# Mutating a minibinder against an Acidobacteriota cupin

The target is a cupin domain-containing protein from Acidobacteriota.

Target sequence: MKRRHLALLFAALQARAQSPALPSKTYKYEELPVRPSGNGQNKSRPVLDGKTHTGFRVEMHETELGAGLAPHPPHKHVHEEMVIVNEGTLEVTIGTAVSTLGAGSVAYIESNIEHGWRNTGKTRARYYVLTLRG

Starting binder sequence: DIVIRILKKMIAITQNQIDDTEYKIHMVMNDDFKAKFKRVLKHFKKFLSYLKKLLARQKAGIDDAETDRLFALAEKYMDKAFDIKAQIPANSI

Computed backbone of the complex, before any changes:
Amino acid sequence: MKRRHLALLFAALQARAQSPALPSKTYKYEELPVRPSGNGQNKSRPVLDGKTHTGFRVEMHETELGAGLAPHPPHKHVHEEMVIVNEGTLEVTIGTAVSTLGAGSVAYIESNIEHGWRNTGKTRARYYVLTLRG
Amino acid sequence: DIVIRILKKMIAITQNQIDDTEYKIHMVMNDDFKAKFKRVLKHFKKFLSYLKKLLARQKAGIDDAETDRLFALAEKYMDKAFDIKAQIPANSI
């Protein structure tokens, strides 16, 4: 294995794997993209995805769920996660603990803890999801 | 020494890509994006596997035709993974 070939592959990996640096800016709700799913009953509104100037990987979006719906099956991952409920009702399960969250409520999930949620209300639910990795 | 350091850094970067891809697979509700991320994940896992083999061979002082073959496979699967990833919008969730 030639050192020059390895250096070129490494440089290509670094360039292609790079997360964009997050700027200081505002995000107006009405200007967020909307991505419908679940036959139009659910929506995702991406906000940001990148790296802070101190090196944290951050992704943020809003999820909108129709009544009775979930965005996906329960899961776990290495990213820490926060949920901030904007509107409606979200039943959140973290490990074995179940909580029902209304507007203004927050959940924090540690790395590699199984979690999931569902809209148990009769109207839409909207919440921010924020993931972090150091 | 320097080759080992570079391979370890490449492994760490690749593991971060795998973790992010697994997160995207779970979070993305669009079926087409999800299917593409699953293919990206498969290729990154192959890339990681070949990097680990190259690291082990470097630590053992082995640098032969098989080492060159493994390097070509690593490059192939890195390119496959990123080429598919480029087809997916950056704000895919």

Every structure and binding effect described here is computed rather than measured.

## 1. Mutant D63L

Q: The starting design is our baseline, and its loop residue Asp63 hydrogen-bonds to the backbone of target Met1. Is D63L predicted to bind less or more avidly?

A: About equally avidly, so the baseline stays. Leucine's side chain cannot form that hydrogen bond and finds no lasting contact with the target, which suggests the bond contributes little.

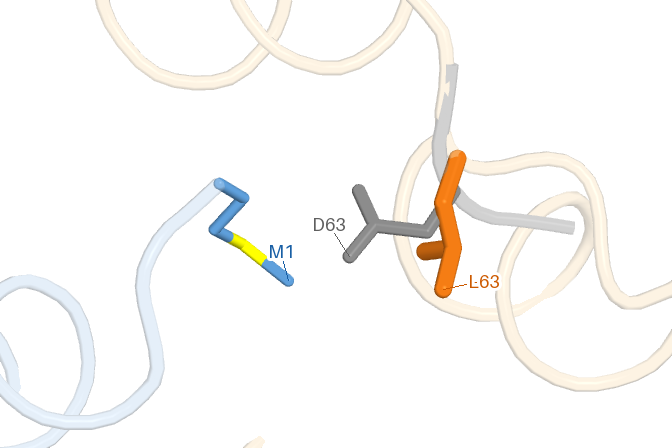
D63L beside target Met1, with the old side chain in gray, the new one in orange and the target in blue. Throughout, dashed lines are the polar contacts of just the one model drawn; the description keeps to bonds found in a majority of the models.

## 2. Mutant D79N

Q: Asp79, in the binder's third helix, forms a salt bridge with target Arg16. How would you describe the predicted impact of D79N on binding?

A: Negligible, most likely, and it is not kept. Asparagine has a similar shape but no charge, and only grazes Arg16. Binder Asp83 also pairs with that arginine, which may cushion the loss.

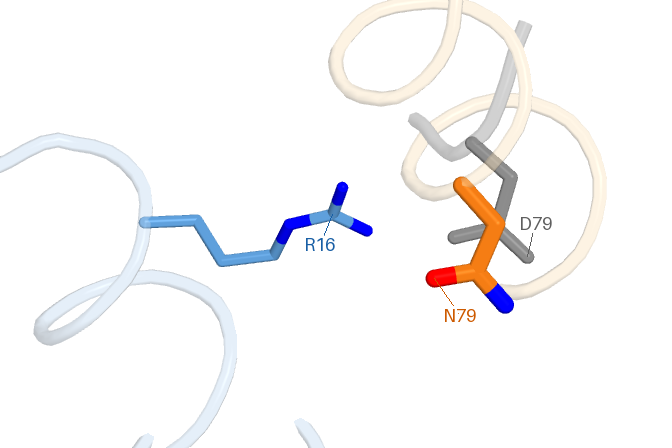
D79N beside target Arg16.

## 3. Mutant D63E

Q: D63E lengthens the binder's acidic side chain that bonds to the backbone of target Met1. Is it predicted to strengthen or weaken binding?

A: Neither, so Asp63 stays. Glu63 keeps the hydrogen bond and rests against Met1, while binder Asp68 loses its own bond to that backbone. Farther off, binder His26 gains contact with target Pro73. These changes may offset one another.

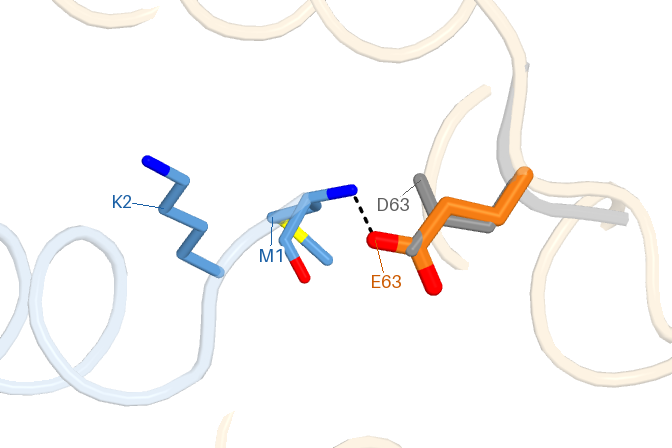
D63E with target Met1 and Lys2.

## 4. Mutant F33Y

Q: Phe33, in the binder's second helix, just brushes target Arg35. Is F33Y, which adds a hydroxyl to the ring, worth pursuing?

A: Not for binding, which is predicted to be unchanged. Tyr33 has no stable partner on the target, and binder Met29 loses contact with target Asn42. The hydroxyl seems to offer nothing here.

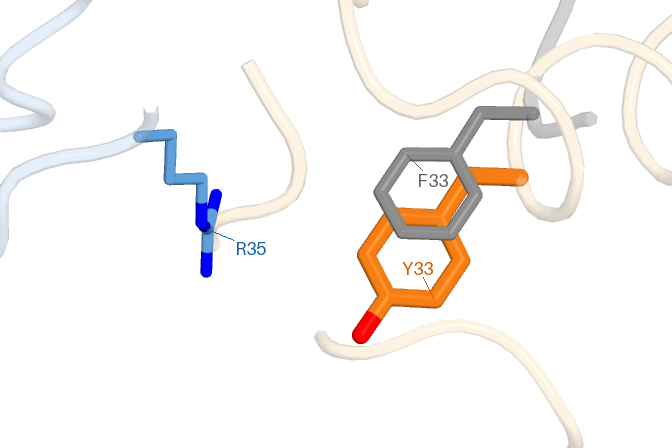
F33Y near target Arg35.

## 5. Mutant S92A

Q: Ser92, in the binder's tail, makes only glancing contact with target Arg35. Would ordering S92A give me a better binder than I have now?

A: No, the prediction is an equivalent binder. Ala92 meets Arg35 just as lightly, so the serine hydroxyl probably does little for the interface.

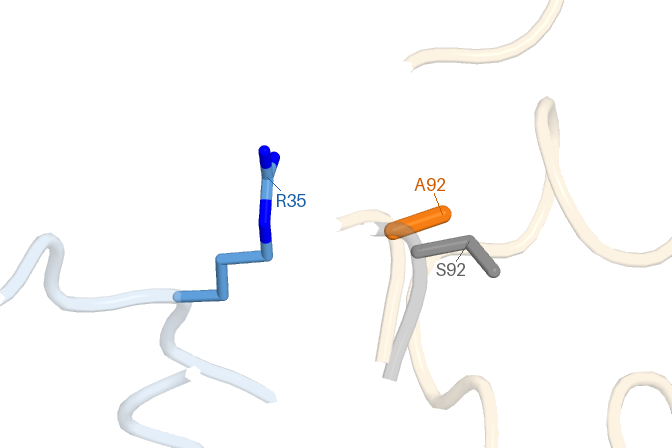
S92A near target Arg35.

## 6. Mutant I2V

Q: Ile2, at the start of the binder's first helix, skims target Arg3. How does I2V alter recognition of the target?

A: Predicted recognition is unchanged, and Ile2 stays. Valine is one carbon smaller and still skims Arg3, so there is apparently little packing to lose.

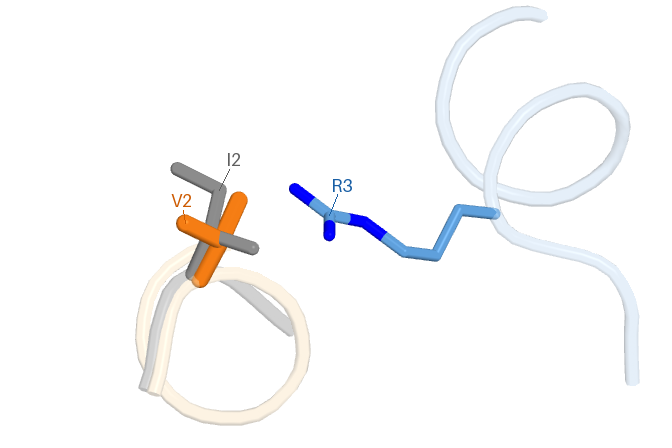
I2V near target Arg3.

## 7. Mutant I6T

Q: Ile6, in the binder's first helix, lies against the target's helical residues Leu6 and Phe10. Is I6T expected to bind less or more avidly than the baseline?

A: About equally avidly, so it is set aside. Thr6 keeps these contacts, and binder Met10 now also reaches target Leu6. Threonine is more polar but branches like isoleucine, which may preserve the fit.

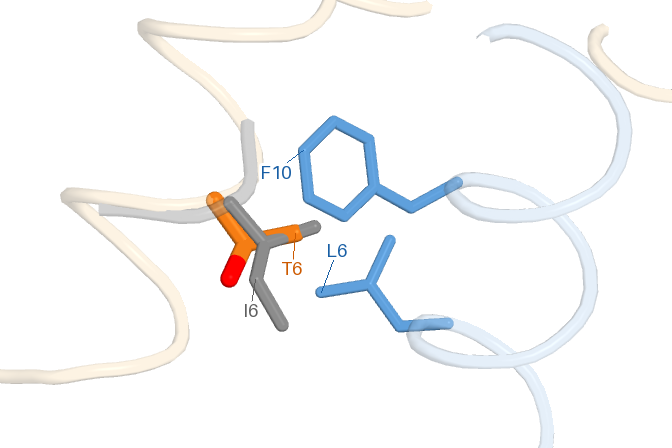
I6T with target Leu6 and Phe10.

## 8. Mutant D79T

Q: D79T replaces the binder aspartate that pairs with target Arg16 with a small, neutral side chain. What is the predicted impact on binding?

A: Most likely negligible, and Asp79 remains. Thr79 hardly reaches Arg16, while binder Met78 gains contact with target Ala12. As with D79N, this salt bridge looks dispensable.

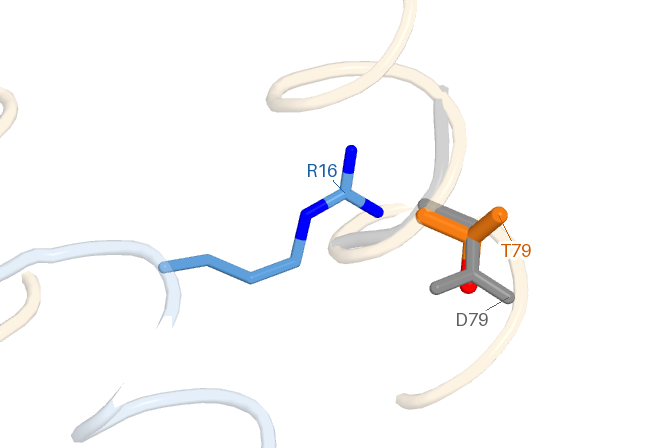
D79T beside target Arg16.

## 9. Mutant I13V

Q: Ile13, in the binder's first helix, sits against target Leu13. Is I13V predicted to strengthen or weaken binding?

A: Neither, and the baseline holds. Val13 still meets target Leu13, so a slightly smaller hydrophobic side chain appears sufficient.

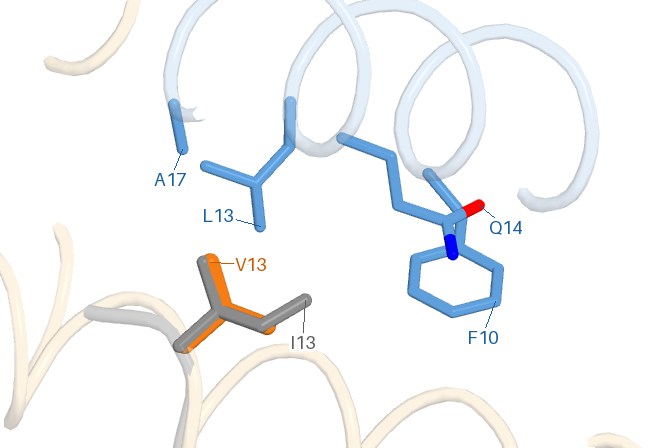
I13V with target Phe10, Leu13, Gln14 and Ala17.

## 10. Mutant I2L

Q: I2L moves the side-chain branch of binder Ile2, which lightly touches target Arg3. Is it worth pursuing?

A: Not for binding, where the prediction is about the same. Leu2 makes no consistent target contact, suggesting that the brush with Arg3 counts for little.

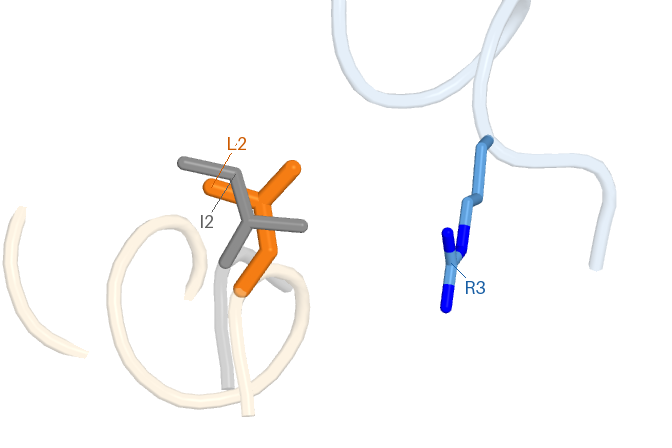
I2L near target Arg3.

## 11. Mutant L7V

Q: Leu7, in the binder's first helix, is in marginal contact with target Met1 and Leu6. Would ordering L7V give me a better binder?

A: No, an equivalent one is expected. Val7 settles against target Leu6 and binder Leu54 against target Met1, but binder Asp68 loses its hydrogen bond to the Met1 backbone. The trade appears roughly even.

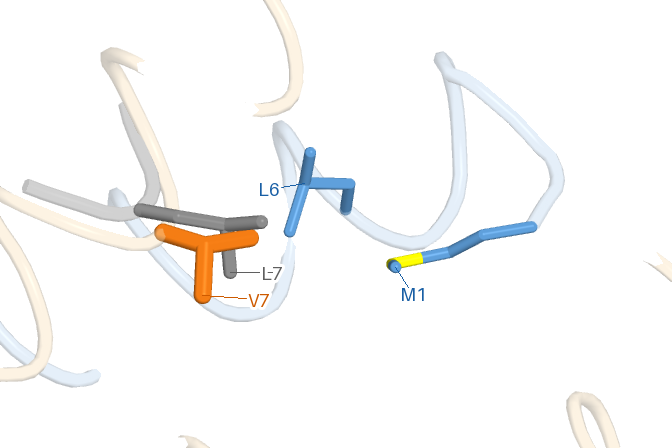
L7V with target Met1 and Leu6.

## 12. Mutant I2K

Q: I2K puts a positive charge where binder Ile2 grazes target Arg3. How does it alter recognition?

A: Modelled recognition is unchanged, so the starting design is still the baseline. Lys2 has no lasting contact with the target. Like charges could repel, but the flexible lysine can probably turn toward solvent.

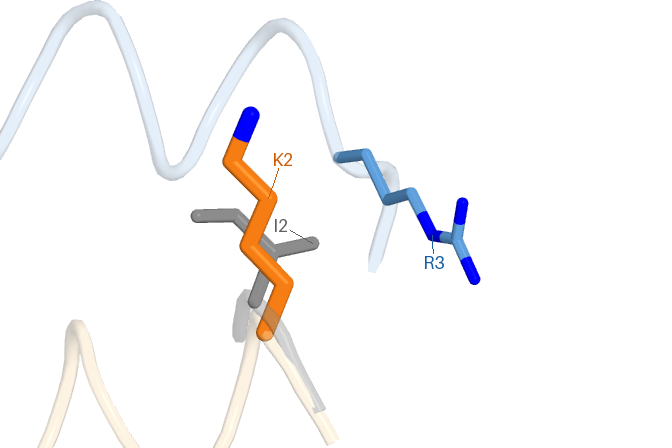
I2K near target Arg3.

## 13. Mutant M29F

Q: Met29, in the loop after the binder's first helix, nestles among target Ser37, Asn42, Ser44 and Pro71. Is M29F predicted to bind less or more avidly?

A: More avidly, and it becomes the baseline. Phe29 keeps those contacts and adds target Pro36 and Lys43. A broad, rigid ring probably fills this site between loops and a strand better than flexible methionine does.

Shifts elsewhere may also matter. Binder Asn16, Tyr23 and His26 gain packing with target Arg133, His75 and Pro73, respectively, while Tyr23 loses its hydrogen bond to target Glu59.

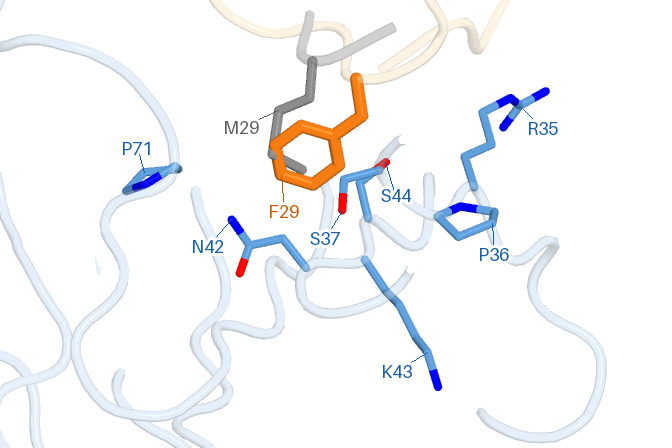
M29F among target Pro36, Ser37, Asn42, Lys43, Ser44 and Pro71.

## 14. Mutant S92N

Q: In the M29F baseline, binder Ser92 still only grazes target Arg35. How would you describe the predicted impact of S92N?

A: Negligible, most likely, so it is not carried forward. Asn92 engages Arg35 no more closely. Binder Tyr23 regains its hydrogen bond to target Glu59, which hints that this bond is not decisive.

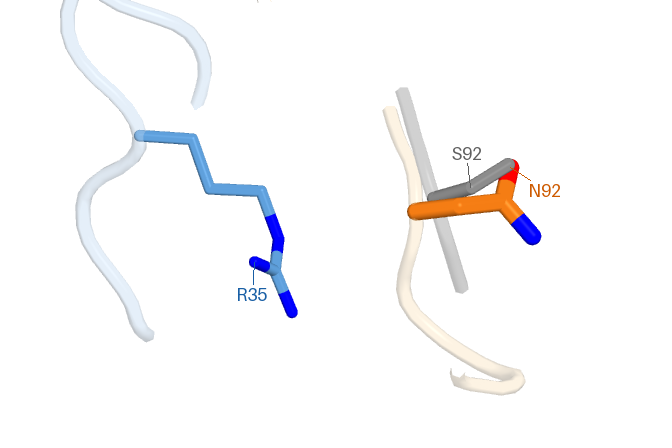
S92N near target Arg35.

## 15. Mutant F29H

Q: Binder Phe29 contacts target Pro36, Ser37, Asn42, Lys43, Ser44 and Pro71. Is F29H, which substitutes another aromatic ring, predicted to strengthen or weaken binding?

A: It is predicted to weaken it, so Phe29 stays. His29 holds on to Ser37 alone, and binder Asn16 loses its packing against target Arg133. Being aromatic is apparently not enough: the smaller, more polar ring probably fills the site poorly and costs more to remove from water.

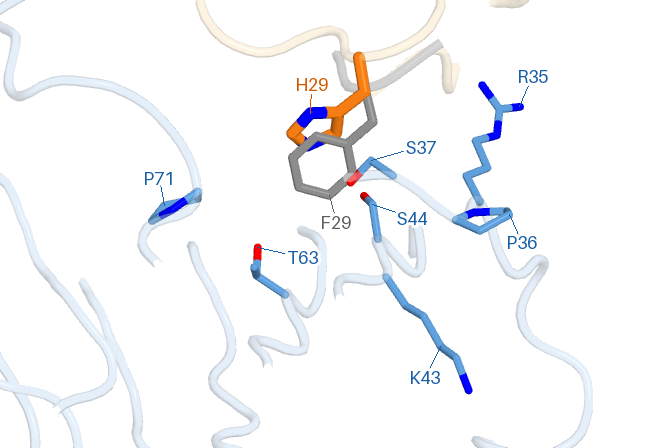
F29H among target Pro36, Ser37, Lys43, Ser44, Thr63 and Pro71.

## 16. Mutant F82Y

Q: Phe82, in the binder's third helix, leans on target Leu13, Arg16 and Ala17. Is F82Y worth pursuing?

A: Not for binding, which is computed to stay about the same. Tyr82 loses Ala17 but keeps Leu13 and Arg16, so the ring common to both residues probably supplies the useful packing.

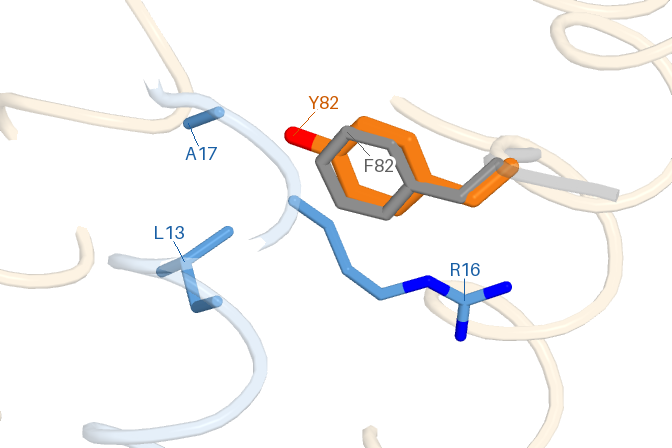
F82Y with target Leu13, Arg16 and Ala17.

## 17. Mutant M27E

Q: Met27, near the end of the binder's first helix, rests against target His72. Would ordering M27E give me a better binder than I have now?

A: Yes, a better binder is predicted, and it becomes the baseline. Glu27 hydrogen-bonds to target His61 and His72 and lies against His61. A carboxylate is a far better hydrogen-bond acceptor than methionine's sulfur, which likely explains its fit between these histidines.

Binder Phe29 also gains contact with target Thr63. Binder His26 gives up its hydrogen bonds to target His72 and the Pro73 backbone, along with its packing against Pro73, but the gains appear to outweigh this.

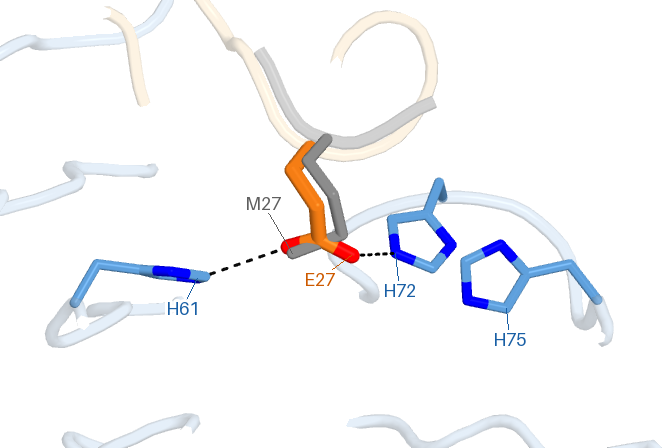
M27E with target His61, His72 and His75.

## What this target wants from a binder

The best design is M29F/M27E. It is predicted to bind far better than the starting design, and its interface is modelled with confidence.

Final binder sequence: DIVIRILKKMIAITQNQIDDTEYKIHEVFNDDFKAKFKRVLKHFKKFLSYLKKLLARQKAGIDDAETDRLFALAEKYMDKAFDIKAQIPANSI

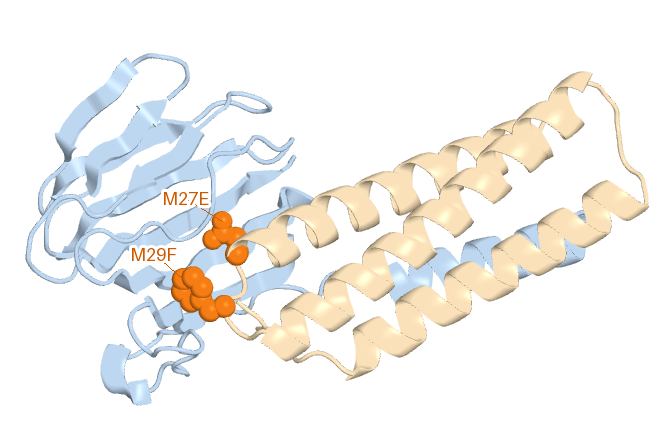
The final complex, with the target in pale blue, the binder in pale orange and the M29F/M27E side chains as orange spheres.

The predictions favor a large, nonpolar aromatic ring at binder position 29, set among target Ser37, Asn42, Lys43, Ser44, Thr63 and Pro71. Phenylalanine does better there than methionine or histidine. At position 27 they favor glutamate over methionine, probably because it can hydrogen-bond to target His61 and His72.

Along the target's helix, the modelled interface is largely hydrophobic. Binder Val3, Ile6, Met10, Ile13, Phe47, Phe71, Met78 and Phe82 cover target Leu6, Leu9, Phe10 and Leu13. Similarly shaped replacements at binder positions 6, 13 and 82 are tolerated but bring no gain.

Complementary charges complete the picture: binder Asp19, Asp20, Lys24 and Asp83 pair with target Arg133, Arg57, Asp49 and Arg16, respectively. None of these binder residues is mutated here, so their importance is inferred from the modelled contacts alone.

The predictions give little reason to dwell on binder positions 2, 7, 33, 63, 79 or 92, where the mutations tried make no real difference. They favor keeping the hydrophobic face and Glu27, avoiding histidine at position 29, and filling that site with phenylalanine.